# Mutating a nanobody against a longin domain-containing protein

The target is a longin domain-containing protein from Peronosporaceae: MSIFYCVVANSHCPLAEHSNGGDKSMNEFAQKLLKKLNLAEDAVESMDFDGKTYSYRVDNEVAYVCVTNAAFGKSSAALFLKHINQLFDNQFGIRGKATKLKLDMNRDFAPTLKKQMVSLERQ

The starting nanobody, numbered sequentially along the chain: EVQLVESGGGLVQTGGSLRLSCTASGSPISSYAMGWYRQVPGTQYELVAGIFRIGITKYEDSVKGRFTISRDNAKNTLYLQMNSLKPEDTGMYYCAGGASFSDPSSWGQGTQVTVSS

Structure prediction before any mutation:
């Protein structure tokens, strides 16, 4: 069970990301997904594409996206993203939806993404 | 439930173009992963082109660059633009939708595409 990639973005840009053994094509698909999302409406969904599962959560105009293998499970991916959402909100509050600086929170939040992604792979 | 009716098939020469339409009723097509399928010899249907609920598209390798799937949510209609057609593209094309592309819950009756030399 693996989480290969996670990215957090607002309506302006990506804010933080981490890749855990994923390839560049997975990152590119996740960025394309972010451009298609309507961040004005809260949502949770998973999509199967090319042997991977792409899951997203939109909450309060911030998007949380992860890429997993099928074995990880869609319900587990949704719970993971909910947890990332809670951690992100606790640390950044309204700054997360307001900033226009690409990867503004990356230095501060990418280690958190990595820790959470590695932790769930051991279960 | 969603009901699906295909149209736009026909006879065309190699190199020609066709545009297939699939008009839906009963439910919005925006609620489904929608696709165009053709029957593979030996009973299986294969996805030719699909569009996820969110609007991202995917294509079978043999049609990439030649076929374009699109939808018009206001008209509740799915389209397949088929360019640079080859005899190998000949077949019955079905519009279908569901939660995923692997097991659509609703199917149209099909429209025939015939590509002559």
């Amino acid at each position: 069970m693996s989480i290969f990639y996670c990215v957090v973005a607002n309506s302006h840009c990506p804010l933080a990301e981490h890749s855990n053994g994923g390839d560049k094509s997975m990152n590119e698909f996740a960025q394309k997904l972010l451009k298609k999302l309507n961040l004005a409406e809260d949502a949770v969904e998973s999509m199967d594409f090319d042997g991977k599962t792409y899951s997203y959560r939109v909450d309060n105009e911030v998007a949380y996206v992860c890429v997993t293998n099928a074995a990880f499970g869609k319900s587990s991916a949704a719970l993971f993203l909910k947890h990332i959402n809670q951690l992100f909100d606790n640390q950044f509050g309204i700054r997360g939806k307001a900033t226009k600086l690409k990867l503004d929170m990356n230095r501060d939040f990418a280690p958190t993404l990595k820790k959470q992604m590695v932790s769930l792979e051991r279960q | 439930e969603v009901q699906l009716v295909e149209s736009g098939g026909g006879l065309v020469q190699t190199g020609g173009s066709l545009r297939l339409s699939c008009t839906a009723s009963g439910s919005p097509i925006s609620s489904y992963a929608m696709g165009w399928y053709r029957q593979v010899p030996g009973t299986q249907y294969e996805l030719v082109a699909g569009i996820f609920r969110i609007g991202i598209t995917k294509y079978e390798d043999s049609v990439k660059g030649r076929f374009t799937i699109s939808r018009d949510n206001a008209k509740n209609t799915l389209y397949l633009q088929m360019n640079s057609l080859k005899p190998e593209d000949t077949g019955m094309y079905y519009c279908a939708g569901g939660a995923s592309f692997s097991d659509p819950s609703s199917w149209g009756q099909g429209t025939q595409v015939t590509v002559s030399s």

All structures and outcomes here are computed, so each verdict reflects a predicted interface and not a binding experiment.

## Variant 1: G98T

The binder's Gly98, in CDR3, has no consistent contact with the target. If I had to sum up the predicted effect of G98T in a word, it'd be neutral. Thr98 makes a backbone hydrogen bond to the target's Lys74, and the binder shifts so that its Leu47, Phe52 and Lys58 meet the target's Phe49, Glu45 and Phe29, respectively. These extra contacts bring no net gain, and we keep the starting design.

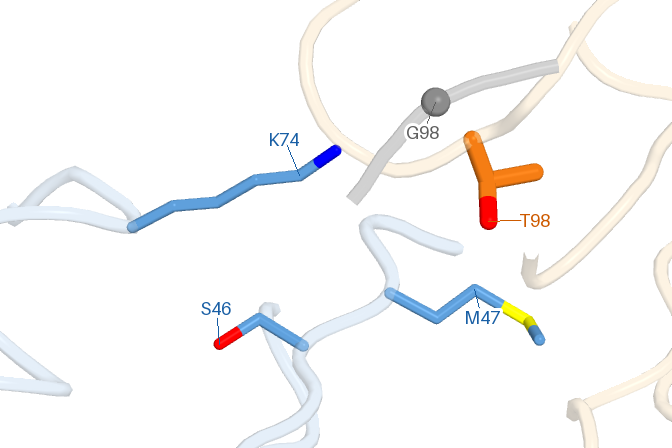
G98T near the target's Ser46, Met47 and Lys74, with the old binder laid onto the new pose, the old side chain gray, the new one orange and target residues blue. Here and below, any dashes link polar atoms that lie close in one sampled model; the text follows the consensus of the predictions, so the two can differ.

## Variant 2: R53E

Arg53, in the binder's CDR2, lies against the target's Glu45 and forms a salt bridge with it. After R53E, the predicted affinity for the target is lower. The variant cannot be placed reliably, so there are no new contacts to read. Reversing the charge probably turns an attraction into a repulsion between two carboxylates. Arg53 stays.

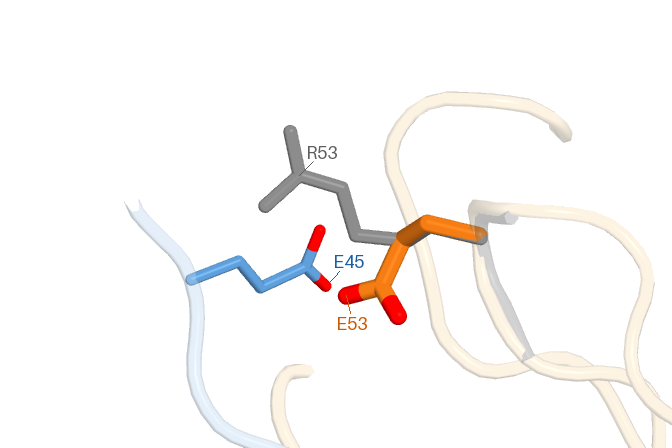
R53E beside the target's Glu45, with the variant laid onto the earlier design's pose.

## Variant 3: K58M

The binder's Lys58, also in CDR2, rests on the target's Phe49. Predicted binding strength for the K58M variant seems lower than for the best design so far, and its position on the target is uncertain. Methionine offers a similar length of chain but no charged amino group, which suggests that lysine supplies more than a greasy surface here. We keep the lysine.

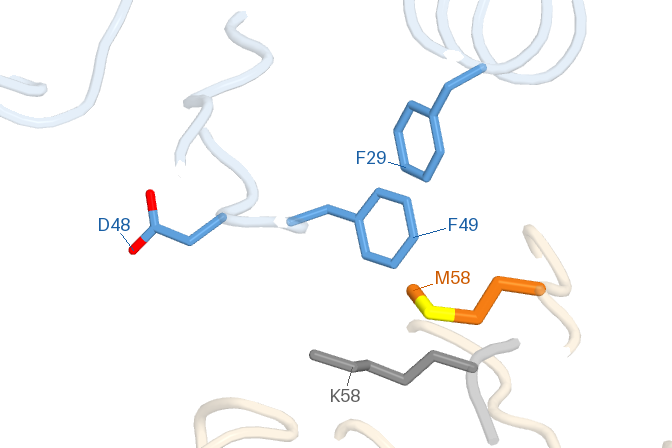
K58M with the target's Phe29, Asp48 and Phe49.

## Variant 4: I56V

Ile56 of the binder's CDR2 sits against a target helix, touching Phe29, Lys32 and Leu33. The I56V mutant should, by prediction, bind the target less avidly than the best design so far. No dependable binding geometry emerges. Valine is one carbon smaller and may be too short to cover this largely hydrophobic patch, so the mutation is dropped.

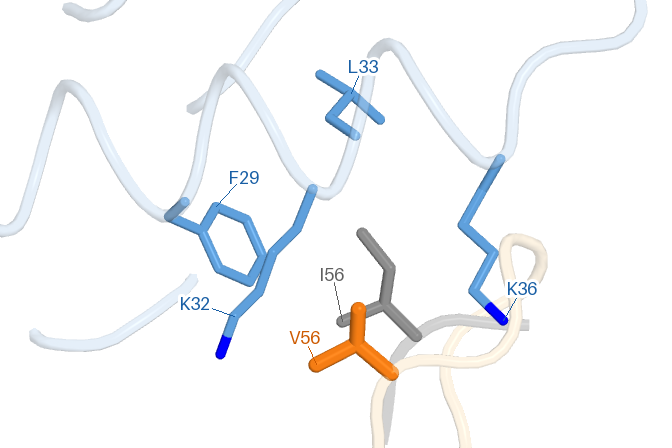
I56V with the target's Phe29, Lys32, Leu33 and Lys36.

## Variant 5: I54V

The binder's Ile54 reaches from CDR2 to the target's Leu33, Lys36, Leu37, Met47 and Tyr56, where helix and strands meet. If I had to sum up the predicted effect of I54V, it'd be much better.

Val54 keeps all those contacts except Met47 and adds a backbone hydrogen bond to the target's Glu45, which the binder's Phe52 now touches too. My reading is that isoleucine is a little too large for this pocket, and that losing a carbon lets the loop settle close enough for its backbone to bond. I54V is carried forward.

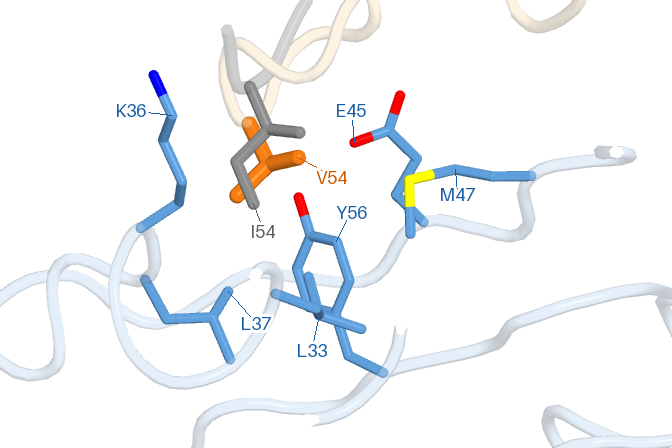
I54V among the target's Leu33, Lys36, Leu37, Glu45, Met47 and Tyr56.

## Variant 6: G55I/S100G

The binder's Gly55, in CDR2, just grazes the target's Lys36, and Ser100, in CDR3, is similarly marginal against the target's Lys74. After G55I/S100G, the predicted affinity is much lower.

The nanobody adopts a different pose, with Ile55 against the target's Phe29, Lys32, Leu33 and Met47, and Gly100 brushing Phe49 and Asp50. Ile55 may be competing for the patch that the binder's Ile56 used, but I cannot separate the two mutations. Neither is kept.

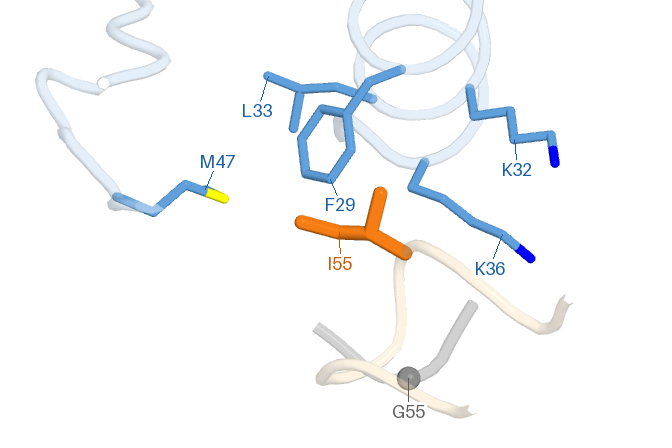
G55I with the target's Phe29, Lys32, Leu33, Lys36 and Met47, the old binder laid onto the new pose.

## Variant 7: I56M/F101V

The binder's Ile56 covers the target's Phe29, Lys32 and Leu33, while Phe101, in CDR3, has no lasting target contact. Computed binding strength for the I56M/F101V variant seems higher than for the best design so far.

Met56 retains those three partners and also reaches the target's Lys36 and Met47. Val101 still makes no regular contact. A longer, flexible hydrophobic chain spanning helix and strand is a plausible explanation, although no variant isolates it from F101V. Both mutations go forward.

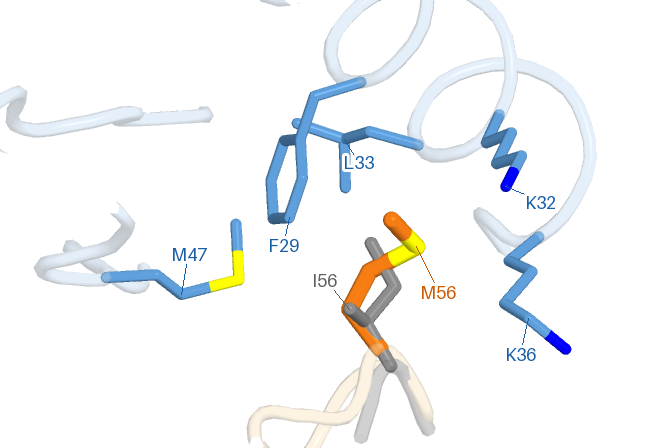
I56M with the target's Phe29, Lys32, Leu33, Lys36 and Met47.

## Variant 8: F52W

Phe52, in the binder's CDR2, lies on the target strand at Glu45 and Met47. The F52W mutant is expected to bind more avidly than the best design so far.

Trp52 keeps both contacts and extends to the target's Asp48, and the salt bridge from the binder's Arg53 to Glu45 reappears. The broader indole ring probably covers more of the strand and may steady the neighboring arginine. F52W joins I54V, I56M and F101V.

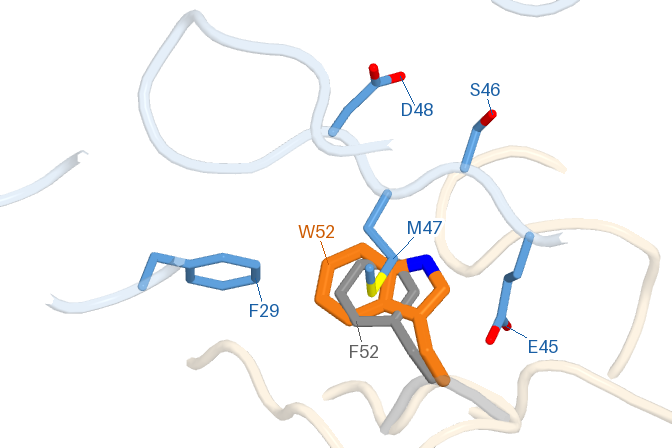
F52W with the target's Phe29, Glu45, Ser46, Met47 and Asp48.

## Variant 9: V54I/K58Y

By now the binder's Val54 touches the target's Leu33, Lys36, Leu37, Met47 and Tyr56, with its backbone bonded to Glu45. The binder's Lys58 rests on the target's Phe49 and donates a hydrogen bond to the backbone of Asp48. If I had to sum up the prediction for V54I/K58Y, it'd be much worse.

The model finds no convincing placement. V54I undoes an earlier large gain, and tyrosine may be unable to reproduce lysine's hydrogen bond, so either could be responsible. Both are discarded.

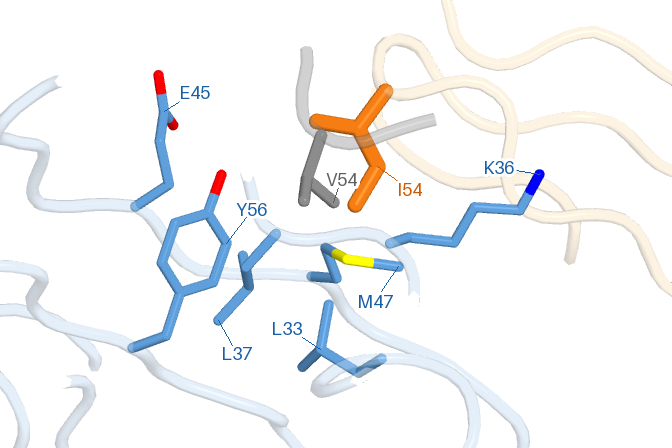
V54I among the target's Leu33, Lys36, Leu37, Glu45, Met47 and Tyr56.

## Variant 10: T57R

Thr57, in the binder's CDR2, makes only glancing contact with the target's Phe49. After T57R, the modelled affinity is lower. Arg57 is just as peripheral to Phe49, so the contacts do not explain the loss. Thr57 remains.

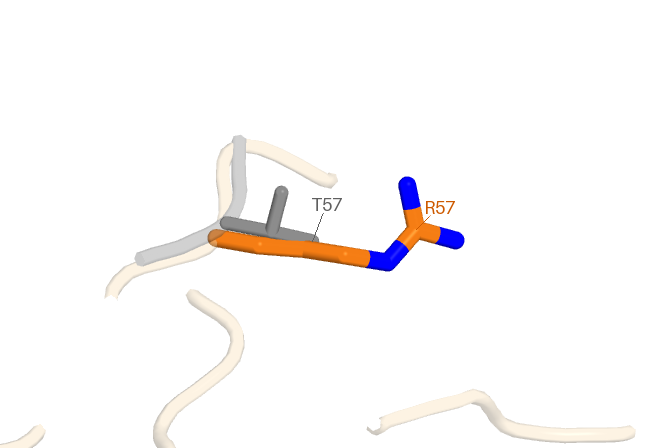
T57R, with no target residue close enough to be drawn.

## Variant 11: G55P

The binder's Gly55 only skims the target's Lys36. Predicted binding strength for the G55P variant seems about level with the best design so far. Pro55 sits against Lys36 and makes a backbone hydrogen bond to it. The loop appears to accept this compact ring, though any benefit may be offset by proline's restricted backbone. We stay with glycine.

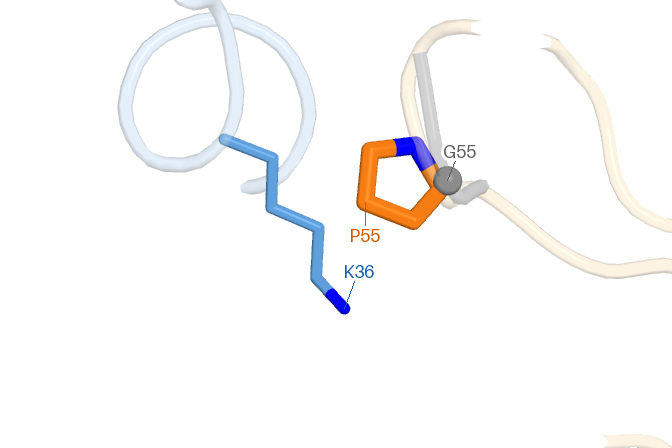
G55P beside the target's Lys36.

## Variant 12: M56Y

The binder's Met56 spans the target's Phe29, Lys32, Leu33, Lys36 and Met47. The M56Y mutant is predicted to bind far less avidly than the best design so far, and it has no well-defined position on the target. Valine seemed too short here, but size alone is apparently not the answer. A rigid ring with a polar tip probably cannot follow the surface as methionine does. Met56 is retained.

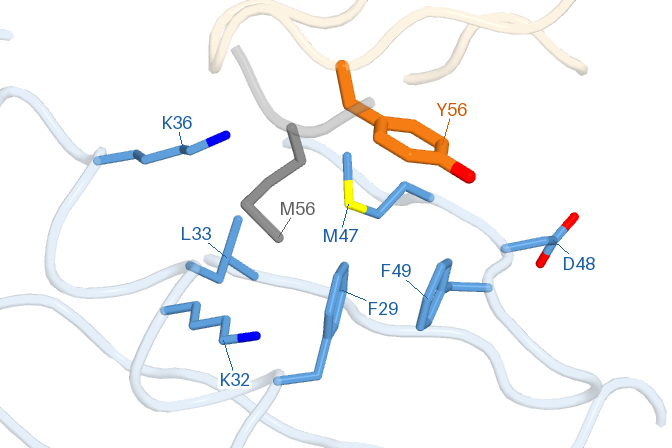
M56Y with the target's Phe29, Lys32, Leu33, Lys36, Met47, Asp48 and Phe49.

## Variant 13: W52L

The binder's Trp52 covers the target's Glu45, Met47 and Asp48. If I had to sum up the computed effect of W52L, it'd be much worse. The docking becomes too uncertain to assign contacts. Leucine is hydrophobic but lacks a broad, flat face, and since tryptophan also beats phenylalanine, I infer that aromatic area matters on this strand. Trp52 stays.

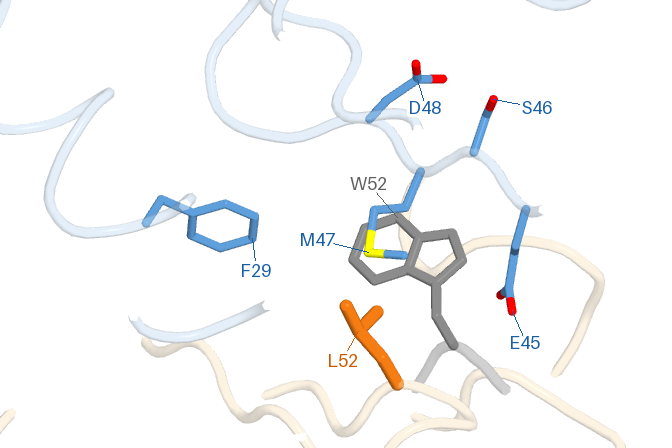
W52L with the target's Phe29, Glu45, Ser46, Met47 and Asp48.

## Variant 14: M56Q

The binder's Met56 lies on the target's Phe29, Leu33 and Met47, and alongside Lys32 and Lys36. After M56Q, the predicted affinity is much lower, and the complex has no trustworthy geometry. Glutamine has roughly methionine's reach and flexibility, so the likely problem is its amide, which is costly to bury against nonpolar side chains. We keep methionine.

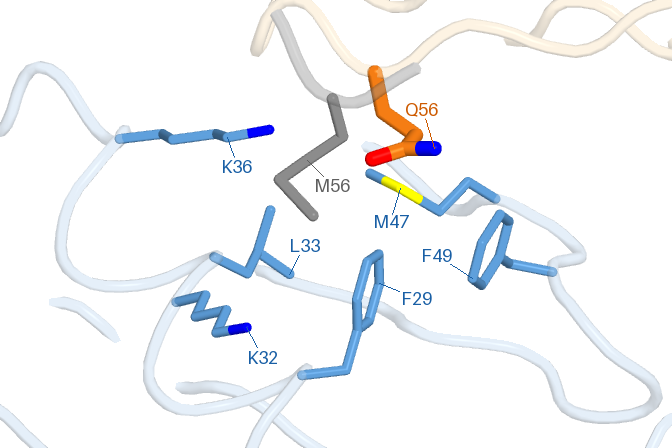
M56Q with the target's Phe29, Lys32, Leu33, Lys36, Met47 and Phe49.

## Variant 15: K58Y/S100R

The binder's Lys58 engages the target's Phe49 and the backbone of Asp48, while the binder's Ser100 is at the edge of contact with the target's Lys74. Predicted binding strength for the K58Y/S100R variant seems far lower than for the best design so far.

No reliable arrangement is found. Both variants containing K58Y fare badly, as does K58M, which casts suspicion on losing the lysine. But K58Y is never tested alone, and Arg100 could also be repelled by Lys74. Neither mutation is adopted.

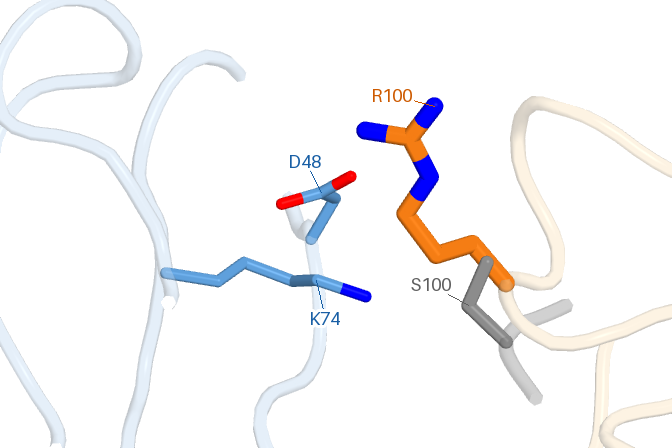
S100R with the target's Asp48 and Lys74.

## Variant 16: W52F/V54H

The binder's Trp52 lies along the target's Glu45, Met47 and Asp48. Its Val54 fills the pocket of Leu33, Lys36, Leu37, Met47 and Tyr56 and bonds to Glu45 through the backbone. The W52F/V54H mutant is expected to bind far less avidly than the best design so far.

The nanobody cannot be positioned with any certainty. W52F reverses an earlier gain, but Phe52 did support a defined complex, so I suspect that the larger, polar histidine also fits the pocket poorly. Their shares cannot be separated, and both are dropped.

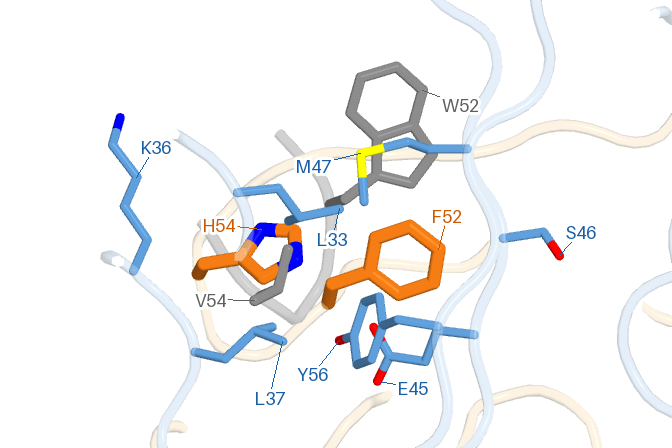
W52F/V54H with the target's Leu33, Lys36, Leu37, Glu45, Ser46, Met47 and Tyr56.

## The final design and what the target wants

The best design overall is variant 8, carrying F52W/I54V/I56M/F101V. It is predicted to bind far better than the starting nanobody, with a confidently modelled interface.

Its sequence is: EVQLVESGGGLVQTGGSLRLSCTASGSPISSYAMGWYRQVPGTQYELVAGIWRVGMTKYEDSVKGRFTISRDNAKNTLYLQMNSLKPEDTGMYYCAGGASVSDPSSWGQGTQVTVSS

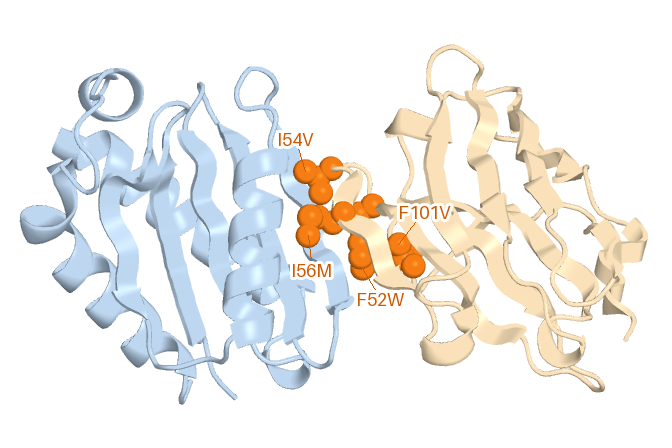
The final complex, with the target pale blue, the binder pale orange and the side chains that differ from the start as orange spheres.

CDR2 carries the interface. Against the target strand, the predictions favor a broad aromatic at binder position 52, with tryptophan the best of those tried, and arginine at 53, which pairs with the target's Glu45 and bonds to the backbone of Val44. They also favor lysine at 58, lying on the target's Phe49 and bonding to the backbone of Asp48.

Between the target's helix and strands, they favor two distinct hydrophobic shapes. Binder position 54 does best with a small valine in the pocket around the target's Leu33, Leu37 and Tyr56. Position 56 appears to suit a long, flexible methionine reaching from the target's Phe29 to Met47.

The predictions argue against leucine at binder position 52, an acid at 53, arginine at 57, removal of Lys58, and shorter, polar or aromatic replacements at 56. With less certainty, they discourage anything larger than valine at 54 or a bulky residue at 55. Extra contacts alone, as with Thr98 and Pro55, bring no predicted gain.